# Fitting a nanobody to the KH domain of Era

A protein surface where helices meet strands poses a mixed chemical problem: a binder has to fit among side chains without leaving polar groups buried and unpaired. Here that surface belongs to the type-2 KH domain of the GTPase Era from Tropheryma whipplei, and the binder is a nanobody. Every structure and binding effect described here is computed rather than measured.

Target sequence: LEQEIPHSLLVEVEEILTDSNRVFIHANLYVERNSQKMIVLGKGGRTIKNISITSRLAIESFLGKKVYLRLIVKVVK

Starting nanobody: QLQLVESGGGLVQAGGSMRLSCAASRNISNIVTGWHRQAPGKQRELVAKIIVGAAFYADSVKGRFTISRDNTKNTVYLQMNSLKVEDTAVYYCAALEIIPGPVYWGQGTQVTVSS

In silico complex, binder last:
């Protein structure tokens, strides 16, 4: 996890779709407060973009398949 | 930190079955987990992976091995059926968080398949 992200961050995978060569993953990142969401997004979306790229590459390496990763940051109601 | 502890290995006759367990120190419902193995004199190879109900297998074990997990026990299982002598190896549990972190490895459990 990034240094500034709180311990309350929850990852929930909404959907996985697979074919012979690819894995599509849609996951939500839940935070407790809007201020935490802004931290996870970062200025201009830079932080969430870096998280997405790093996560996609790591999962690709671990699975041995091309991965498309969609991350959405949400605040828990 | 995520700690992984494998168990369930041992000696089994060819054609037999064995179930390996990997206990995690915290919730694993939304992380990628899997099993690797290393036979004597060979490189470590992937056996099976699971992410949220989607499972992937090496060709050499398809139809014989099944990966599953119990989120209430934070445990990943590898059910191995129709075991062959070639399946003899140290089996390692591995885990990767979807949000990037290191790959976590267990210490391994020996599986020996005798003819």
């Amino acid at each position: 996890l990034e240094q500034e992200i709180p311990h309350s961050l929850l990852v929930e995978v909404e959907e996985i779709l697979t074919d012979s060569n690819r894995v599509f993953i849609h996951a939500n990142l839940y935070v407790e407060r809007n201020s935490q969401k802004m931290i996870v997004l970062g200025k201009g979306g830079r932080t969430i973009k870096n998280i997405s790229i790093t996560s996609r590459l790591a999962i690709e390496s671990f699975l041995g398949k091309k991965v498309y990763l969609r991350l959405i940051v949400k605040v828990v109601k | 930190q995520l700690q992984l502890v494998e168990s369930g290995g041992g000696l089994v006759q060819a054609g037999g079955s064995m179930r390996l367990s990997c206990a995690a120190s915290r919730n694993i419902s939304n992380i990628v987990t899997g099993w690797h193995r290393q036979a004597p004199g060979k490189q470590r190879e992937l056996v099976a992976k699971i992410i949220v109900g989607a499972a992937f297998y090496a060709d050499s074990v398809k139809g014989r091995f099944t990966i599953s997990r119990d989120n209430t026990k934070n445990t990943v299982y590898l059910q191995m059926n129709s075991l062959k002598v070639e399946d003899t190896a140290v089996y390692y549990c591995a885990a990767l968080e979807i949000i990037p972190g290191p790959v976590y490895w267990g210490q391994g459990t020996q599986v020996t398949v005798s003819s």

Residues are numbered sequentially along each chain, not by an antibody scheme. Each mutant is made from, and compared with, the best design so far, called the template. The starting nanobody has no reliably modelled position on the target, so its contacts are unknown.

## CDR3 and its neighbouring loops

The first mutant, L96->Y, replaces a leucine in the binder's CDR3 with a larger aromatic residue bearing a hydroxyl. The change is predicted to diminish binding. The mutant cannot be placed reliably either, so no contact explains the loss, and the starting sequence remains the template.

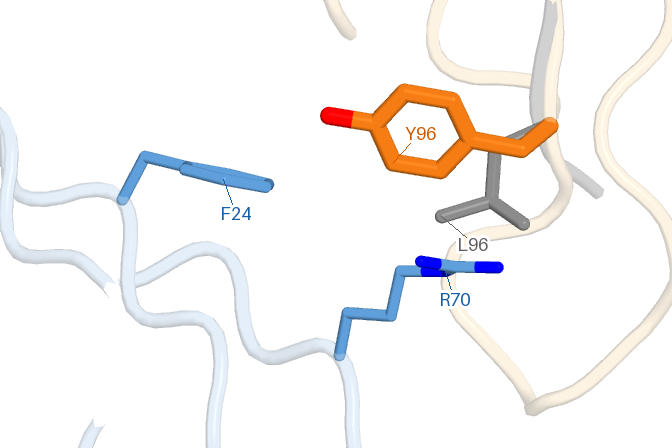
Binder change L96->Y near target F24 and R70, with the old binder laid onto the new pose, the old side chain gray, the new one orange and target residues blue. Here and below, any dashes link polar atoms that lie close in one sampled model; the text counts only contacts that most of the models share.

At the base of CDR3, A94->L enlarges a binder methyl group to a branched aliphatic side chain. This is expected to hurt, and the binding geometry stays uncertain. The position may have little spare room, although there are no contacts to confirm that.

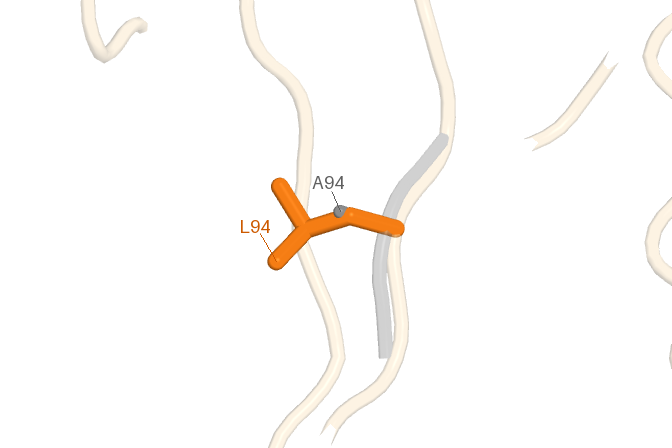
Binder change A94->L, with the old binder laid onto the new pose and no target residue near enough to draw.

The double mutant I51->M/L96->S puts a flexible methionine in the binder's CDR2 and a small polar serine in CDR3. Together they are predicted to diminish binding. No dependable complex emerges, and the cost cannot be assigned to either change alone.

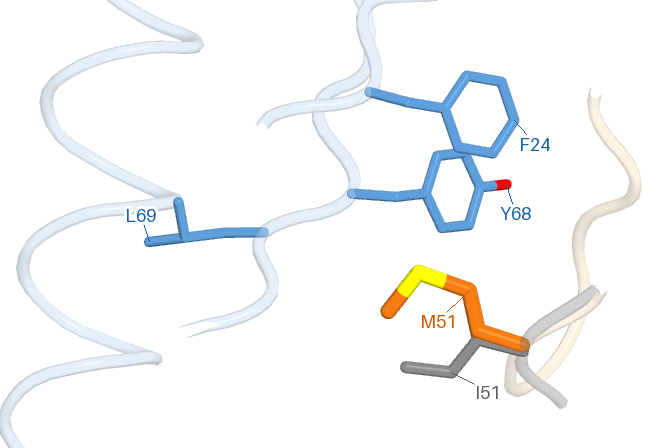
Binder change I51->M near target F24, Y68 and L69, with the old binder laid onto the new pose.

T33->I/A94->L pairs the leucine at the base of CDR3 with a more hydrophobic residue in the binder's CDR1. The combination is expected to hurt, and its placement is again unresolved. Since A94->L is unfavorable alone, T33->I evidently fails to rescue it, but its own effect is unknown.

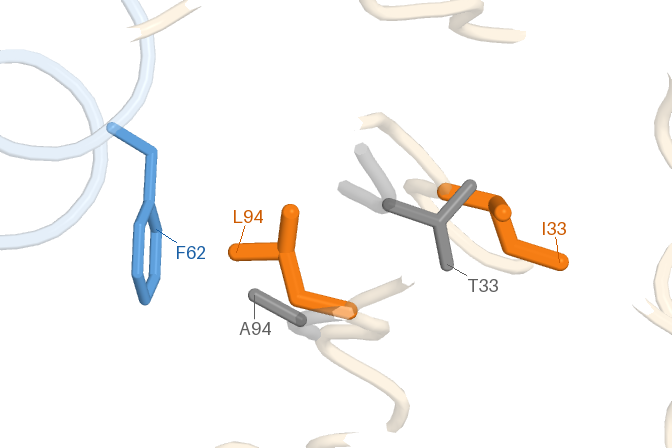
Binder changes T33->I/A94->L, shown with target F62.

In CDR2, I51->F exchanges the binder's isoleucine for an aromatic ring. The ring is predicted to diminish binding and brings no well-defined complex. Extra hydrophobic bulk at this position therefore appears insufficient by itself.

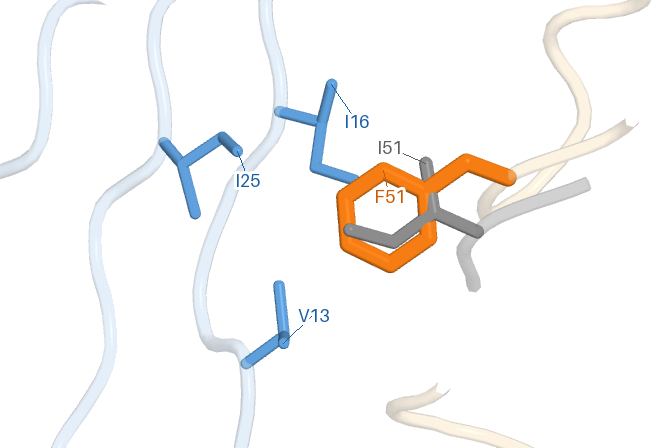
Binder change I51->F, shown with target V13, I16 and I25.

L96->W/P100->H introduces two aromatic side chains into CDR3 and removes a proline that restricts the loop's backbone. These changes are expected to hurt. With no trustworthy geometry, the cause remains open. Tyrosine, serine and tryptophan at binder position 96 have now all appeared in unfavorable mutants, though only tyrosine is tested alone.

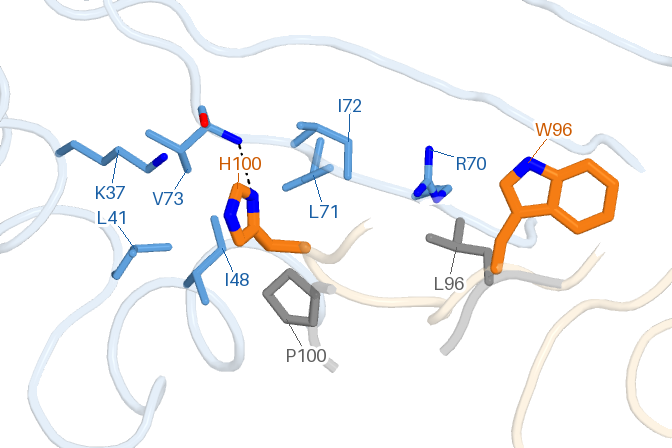
Binder changes L96->W/P100->H near target residues including K37, L41, I48 and I72, with the old binder laid onto the new pose.

Within the same loop, I98->Q swaps a hydrophobic binder side chain for a polar amide. Glutamine is predicted to diminish binding. Lost nonpolar surface is a plausible reason, but this mutant also lacks a settled position on the target. The template is still the starting nanobody.

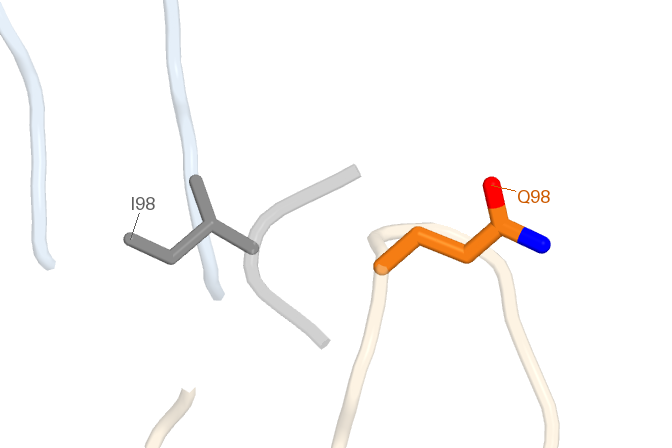
Binder change I98->Q, with the old binder laid onto the new pose and no target residue near enough to draw.

## Position 51 of CDR2

I51->L keeps the size and hydrophobicity of the binder's isoleucine, whose contacts are unknown, while moving the branch one carbon away from the backbone. This change is predicted to boost binding, and the mutant becomes the template.

The complex is now well defined, with binder L51 resting against I16 and I25 on the target's strands. Because isoleucine and phenylalanine both fare worse, shape probably matters more here than hydrophobicity alone. Leucine may reach between these two target side chains in a way that a beta-branched residue or a rigid ring cannot.

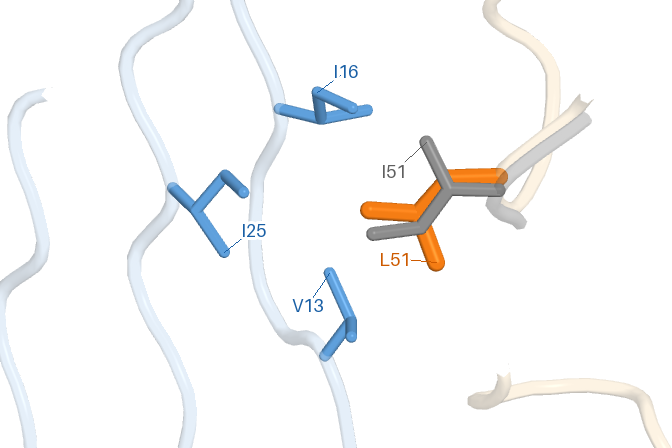
Binder change I51->L, shown with target V13, I16 and I25.

## CDR1 and the target strand around E12

S29->R places a long, positively charged side chain in CDR1, where the binder's serine has no consistent contact with the target. It is predicted to boost binding greatly and is carried forward.

Binder R29 forms a salt bridge with target E12 and a hydrogen bond to the backbone of target V13. Elsewhere, binder K49 gains a hydrogen bond to the backbone of target F62. Arginine's reach and charge probably let it engage polar groups that serine cannot, and the new bond from CDR2 suggests that the nanobody also seats better as a whole.

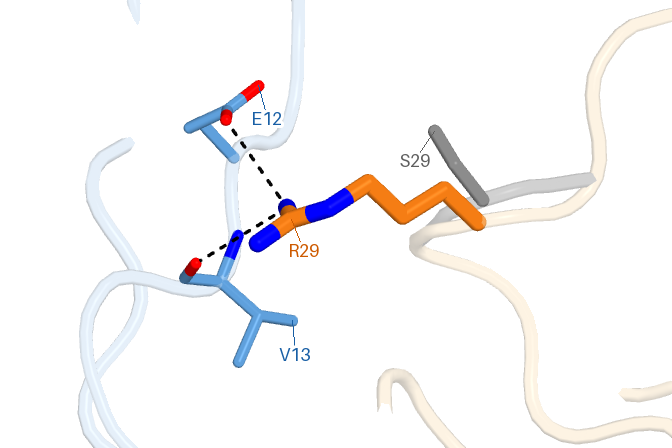
Binder change S29->R, shown with target E12 and V13.

N30->D/V32->I alters two more CDR1 residues. In the template, binder N30 lies against target V11, E12 and V13, with hydrogen bonds to E12 and to the backbones of both valines. Binder V32 touches the target's helical residues F62 and L63. The pair is expected to help, and both changes enter the template.

Binder D30 covers the same stretch of strand but keeps only the hydrogen bond to the V13 backbone. Binder I32 retains target F62 and meets I59 in place of L63. Better filling of the space beside the helix may outweigh the lost hydrogen bonds, but neither change is tested separately, so neither can take the credit.

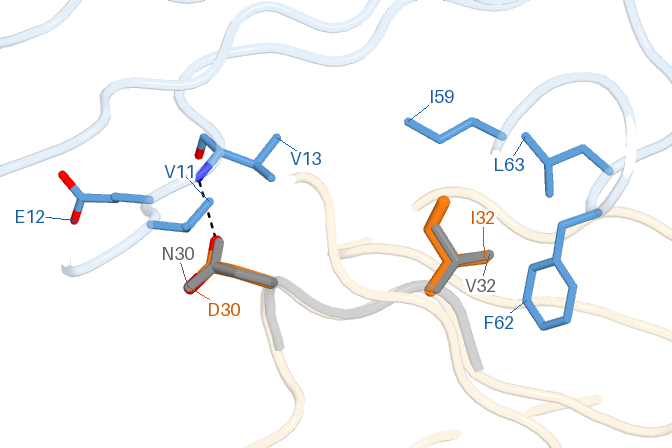
Binder changes N30->D/V32->I, shown with target V11, E12, V13, I59, F62 and L63.

## CDR3 and the target helix

I98->G removes the CDR3 side chain that touches target V11, at a residue whose backbone hydrogen-bonds to target S55. Glycine here is predicted to diminish binding sharply, and the template keeps isoleucine. The nanobody can no longer be placed with confidence. Glycine probably both empties a hydrophobic contact and loosens the loop. The earlier result with glutamine is also consistent with a need for a substantial nonpolar side chain.

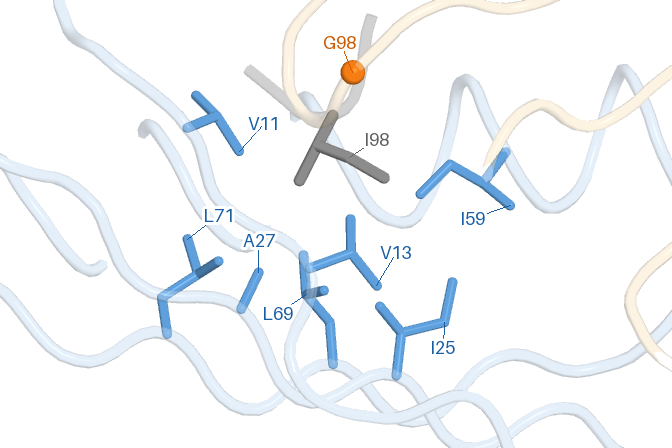
Binder change I98->G among target residues including V11, V13, I25, I59 and L71.

G101->T/P102->N replaces a glycine and a proline in CDR3, neither of which touches the target persistently. The double change is expected to hurt and is not retained.

Binder T101 gains contact with target A58, while N102 finds no regular partner. The surrounding loop shifts: binder I98 trades target V11 for I59, and binder I99 picks up target L71. Binder P100 and V103 lose target T54 and F62, respectively. The original pair may support a loop shape that positions its neighbours well.

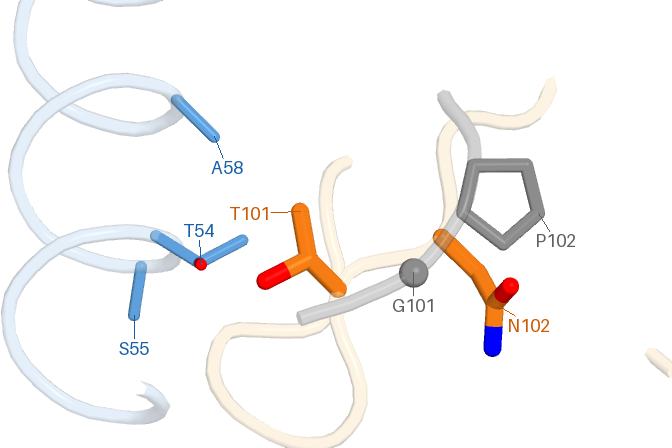
Binder changes G101->T/P102->N, shown with target T54, S55 and A58.

P102->N alone removes the same noncontacting proline and leaves binder G101 intact. It too is predicted to diminish binding, so proline stays.

The asparagine still makes no lasting contact, yet much of the same rearrangement appears. Binder I98 moves from target V11 to I59, binder I99 gains target L71, and binder P100 loses target T54. In addition, binder I32 gains target L63, and binder K49 loses its hydrogen bond to the target F62 backbone. Replacing the proline is thus enough to shift the modelled interface, which suggests that it acts through loop conformation.

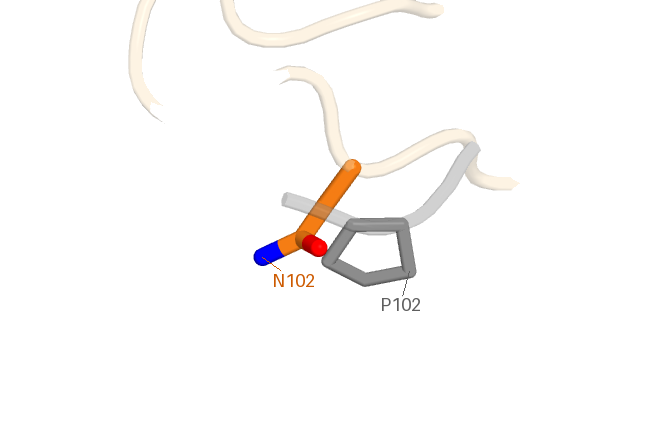
Binder change P102->N, with no target residue near enough to draw.

## The loops along target residues 9 to 16

V52->L lengthens a CDR2 side chain that sits against target V13. Predicted binding is essentially unchanged, and the template keeps valine. Binder L52 touches both V13 and I16 of the target, and binder R29 recovers a hydrogen bond to the V13 backbone that the template no longer holds. These added contacts bring no clear benefit, so the position seems to tolerate either aliphatic residue.

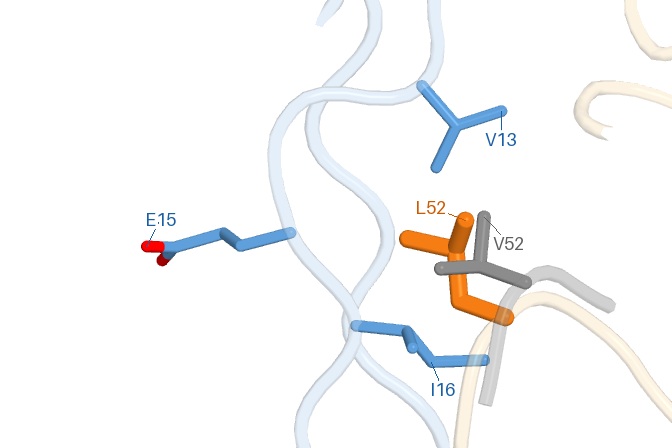
Binder change V52->L, shown with target V13, E15 and I16.

In CDR3, I99->N puts an amide where the binder's isoleucine meets target L9 and L29. This change is expected to hurt and is dropped. Binder N99 keeps target L9 but exchanges L29 for V11, while binder I98 adds target I59. The likely cost is that a polar group now lies among aliphatic side chains, which cannot replace its hydrogen bonds to water.

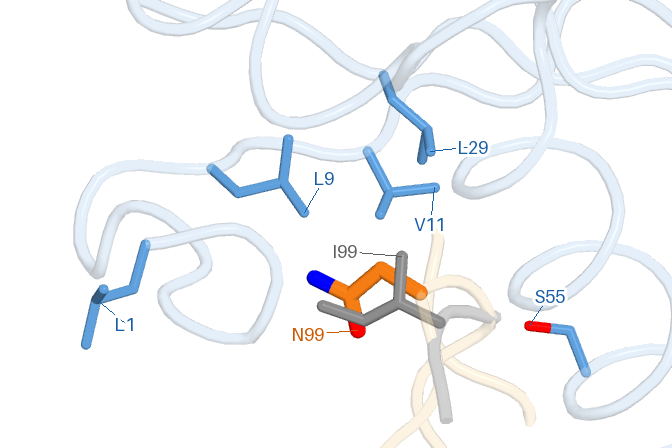
Binder change I99->N near target residues including L9, V11, L29 and S55.

R29->Y substitutes a neutral aromatic residue for the CDR1 arginine, which in the current template only grazes target E12 and V13. Tyrosine is predicted to diminish binding severely, and arginine is retained. The mutant has no dependable placement on the target. Such light contacts do not explain so large a loss. Arginine may provide longer-range attraction to target E12, which serine would also lack, or the ring may fit poorly.

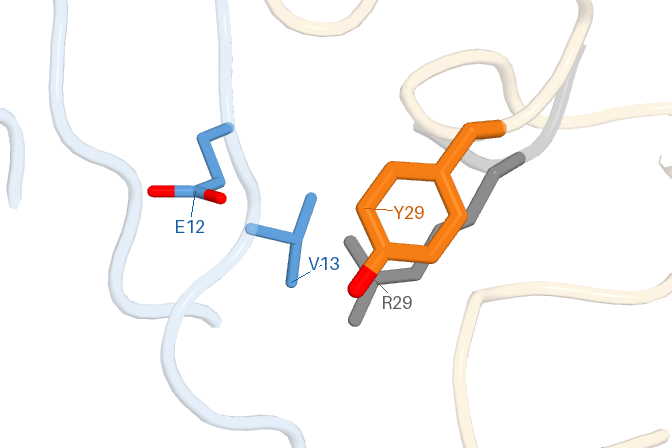
Binder change R29->Y near target E12 and V13, with the mutant laid onto the template's pose.

## The interface as a whole

The best design carries S29->R/N30->D/V32->I/I51->L. Together these changes are predicted to boost binding greatly over the starting nanobody, and the interface is modelled with confidence.

Best design: QLQLVESGGGLVQAGGSMRLSCAASRNIRDIITGWHRQAPGKQRELVAKILVGAAFYADSVKGRFTISRDNTKNTVYLQMNSLKVEDTAVYYCAALEIIPGPVYWGQGTQVTVSS

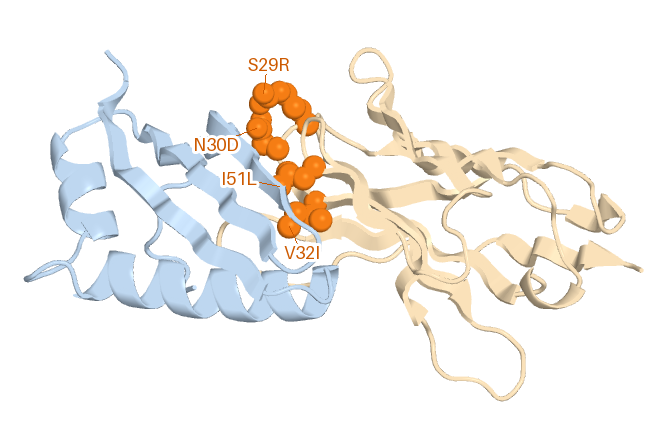
The whole final complex, with the target pale blue, the binder pale orange and the side chains that differ from the start as orange spheres.

The predictions favor a binder that covers both the helix and the strands with nonpolar side chains. On the helix, target F62 is the focus, contacted by binder I32, K49, A94, L96 and V103. Binder L96 also reaches target A58 and I59, binder P100 lies over target I51, T54 and S55, and framework L46 meets target L63. On the strand side, binder L51, V52 and A54 cover target V13, I16 and I25, while binder F56 spans target T18, V23, L63 and K65. Leucine is the preferred residue among those tried at binder position 51, whereas position 52 accepts valine or leucine. Binder positions 98 and 99 favor isoleucine, facing target V11, L9 and L29.

Polar groups are favored where the target offers them partners: binder R29 near target E12, binder D30 at the V13 backbone and binder K49 at the F62 backbone. The support for D30 and I32 applies only to the pair. In the binder, the predictions advise against phenylalanine at 51, tyrosine at 29 or 96, leucine at 94, glycine or glutamine at 98, and asparagine at 99. They also favor keeping P102, which appears to hold CDR3 in shape without itself resting on the target.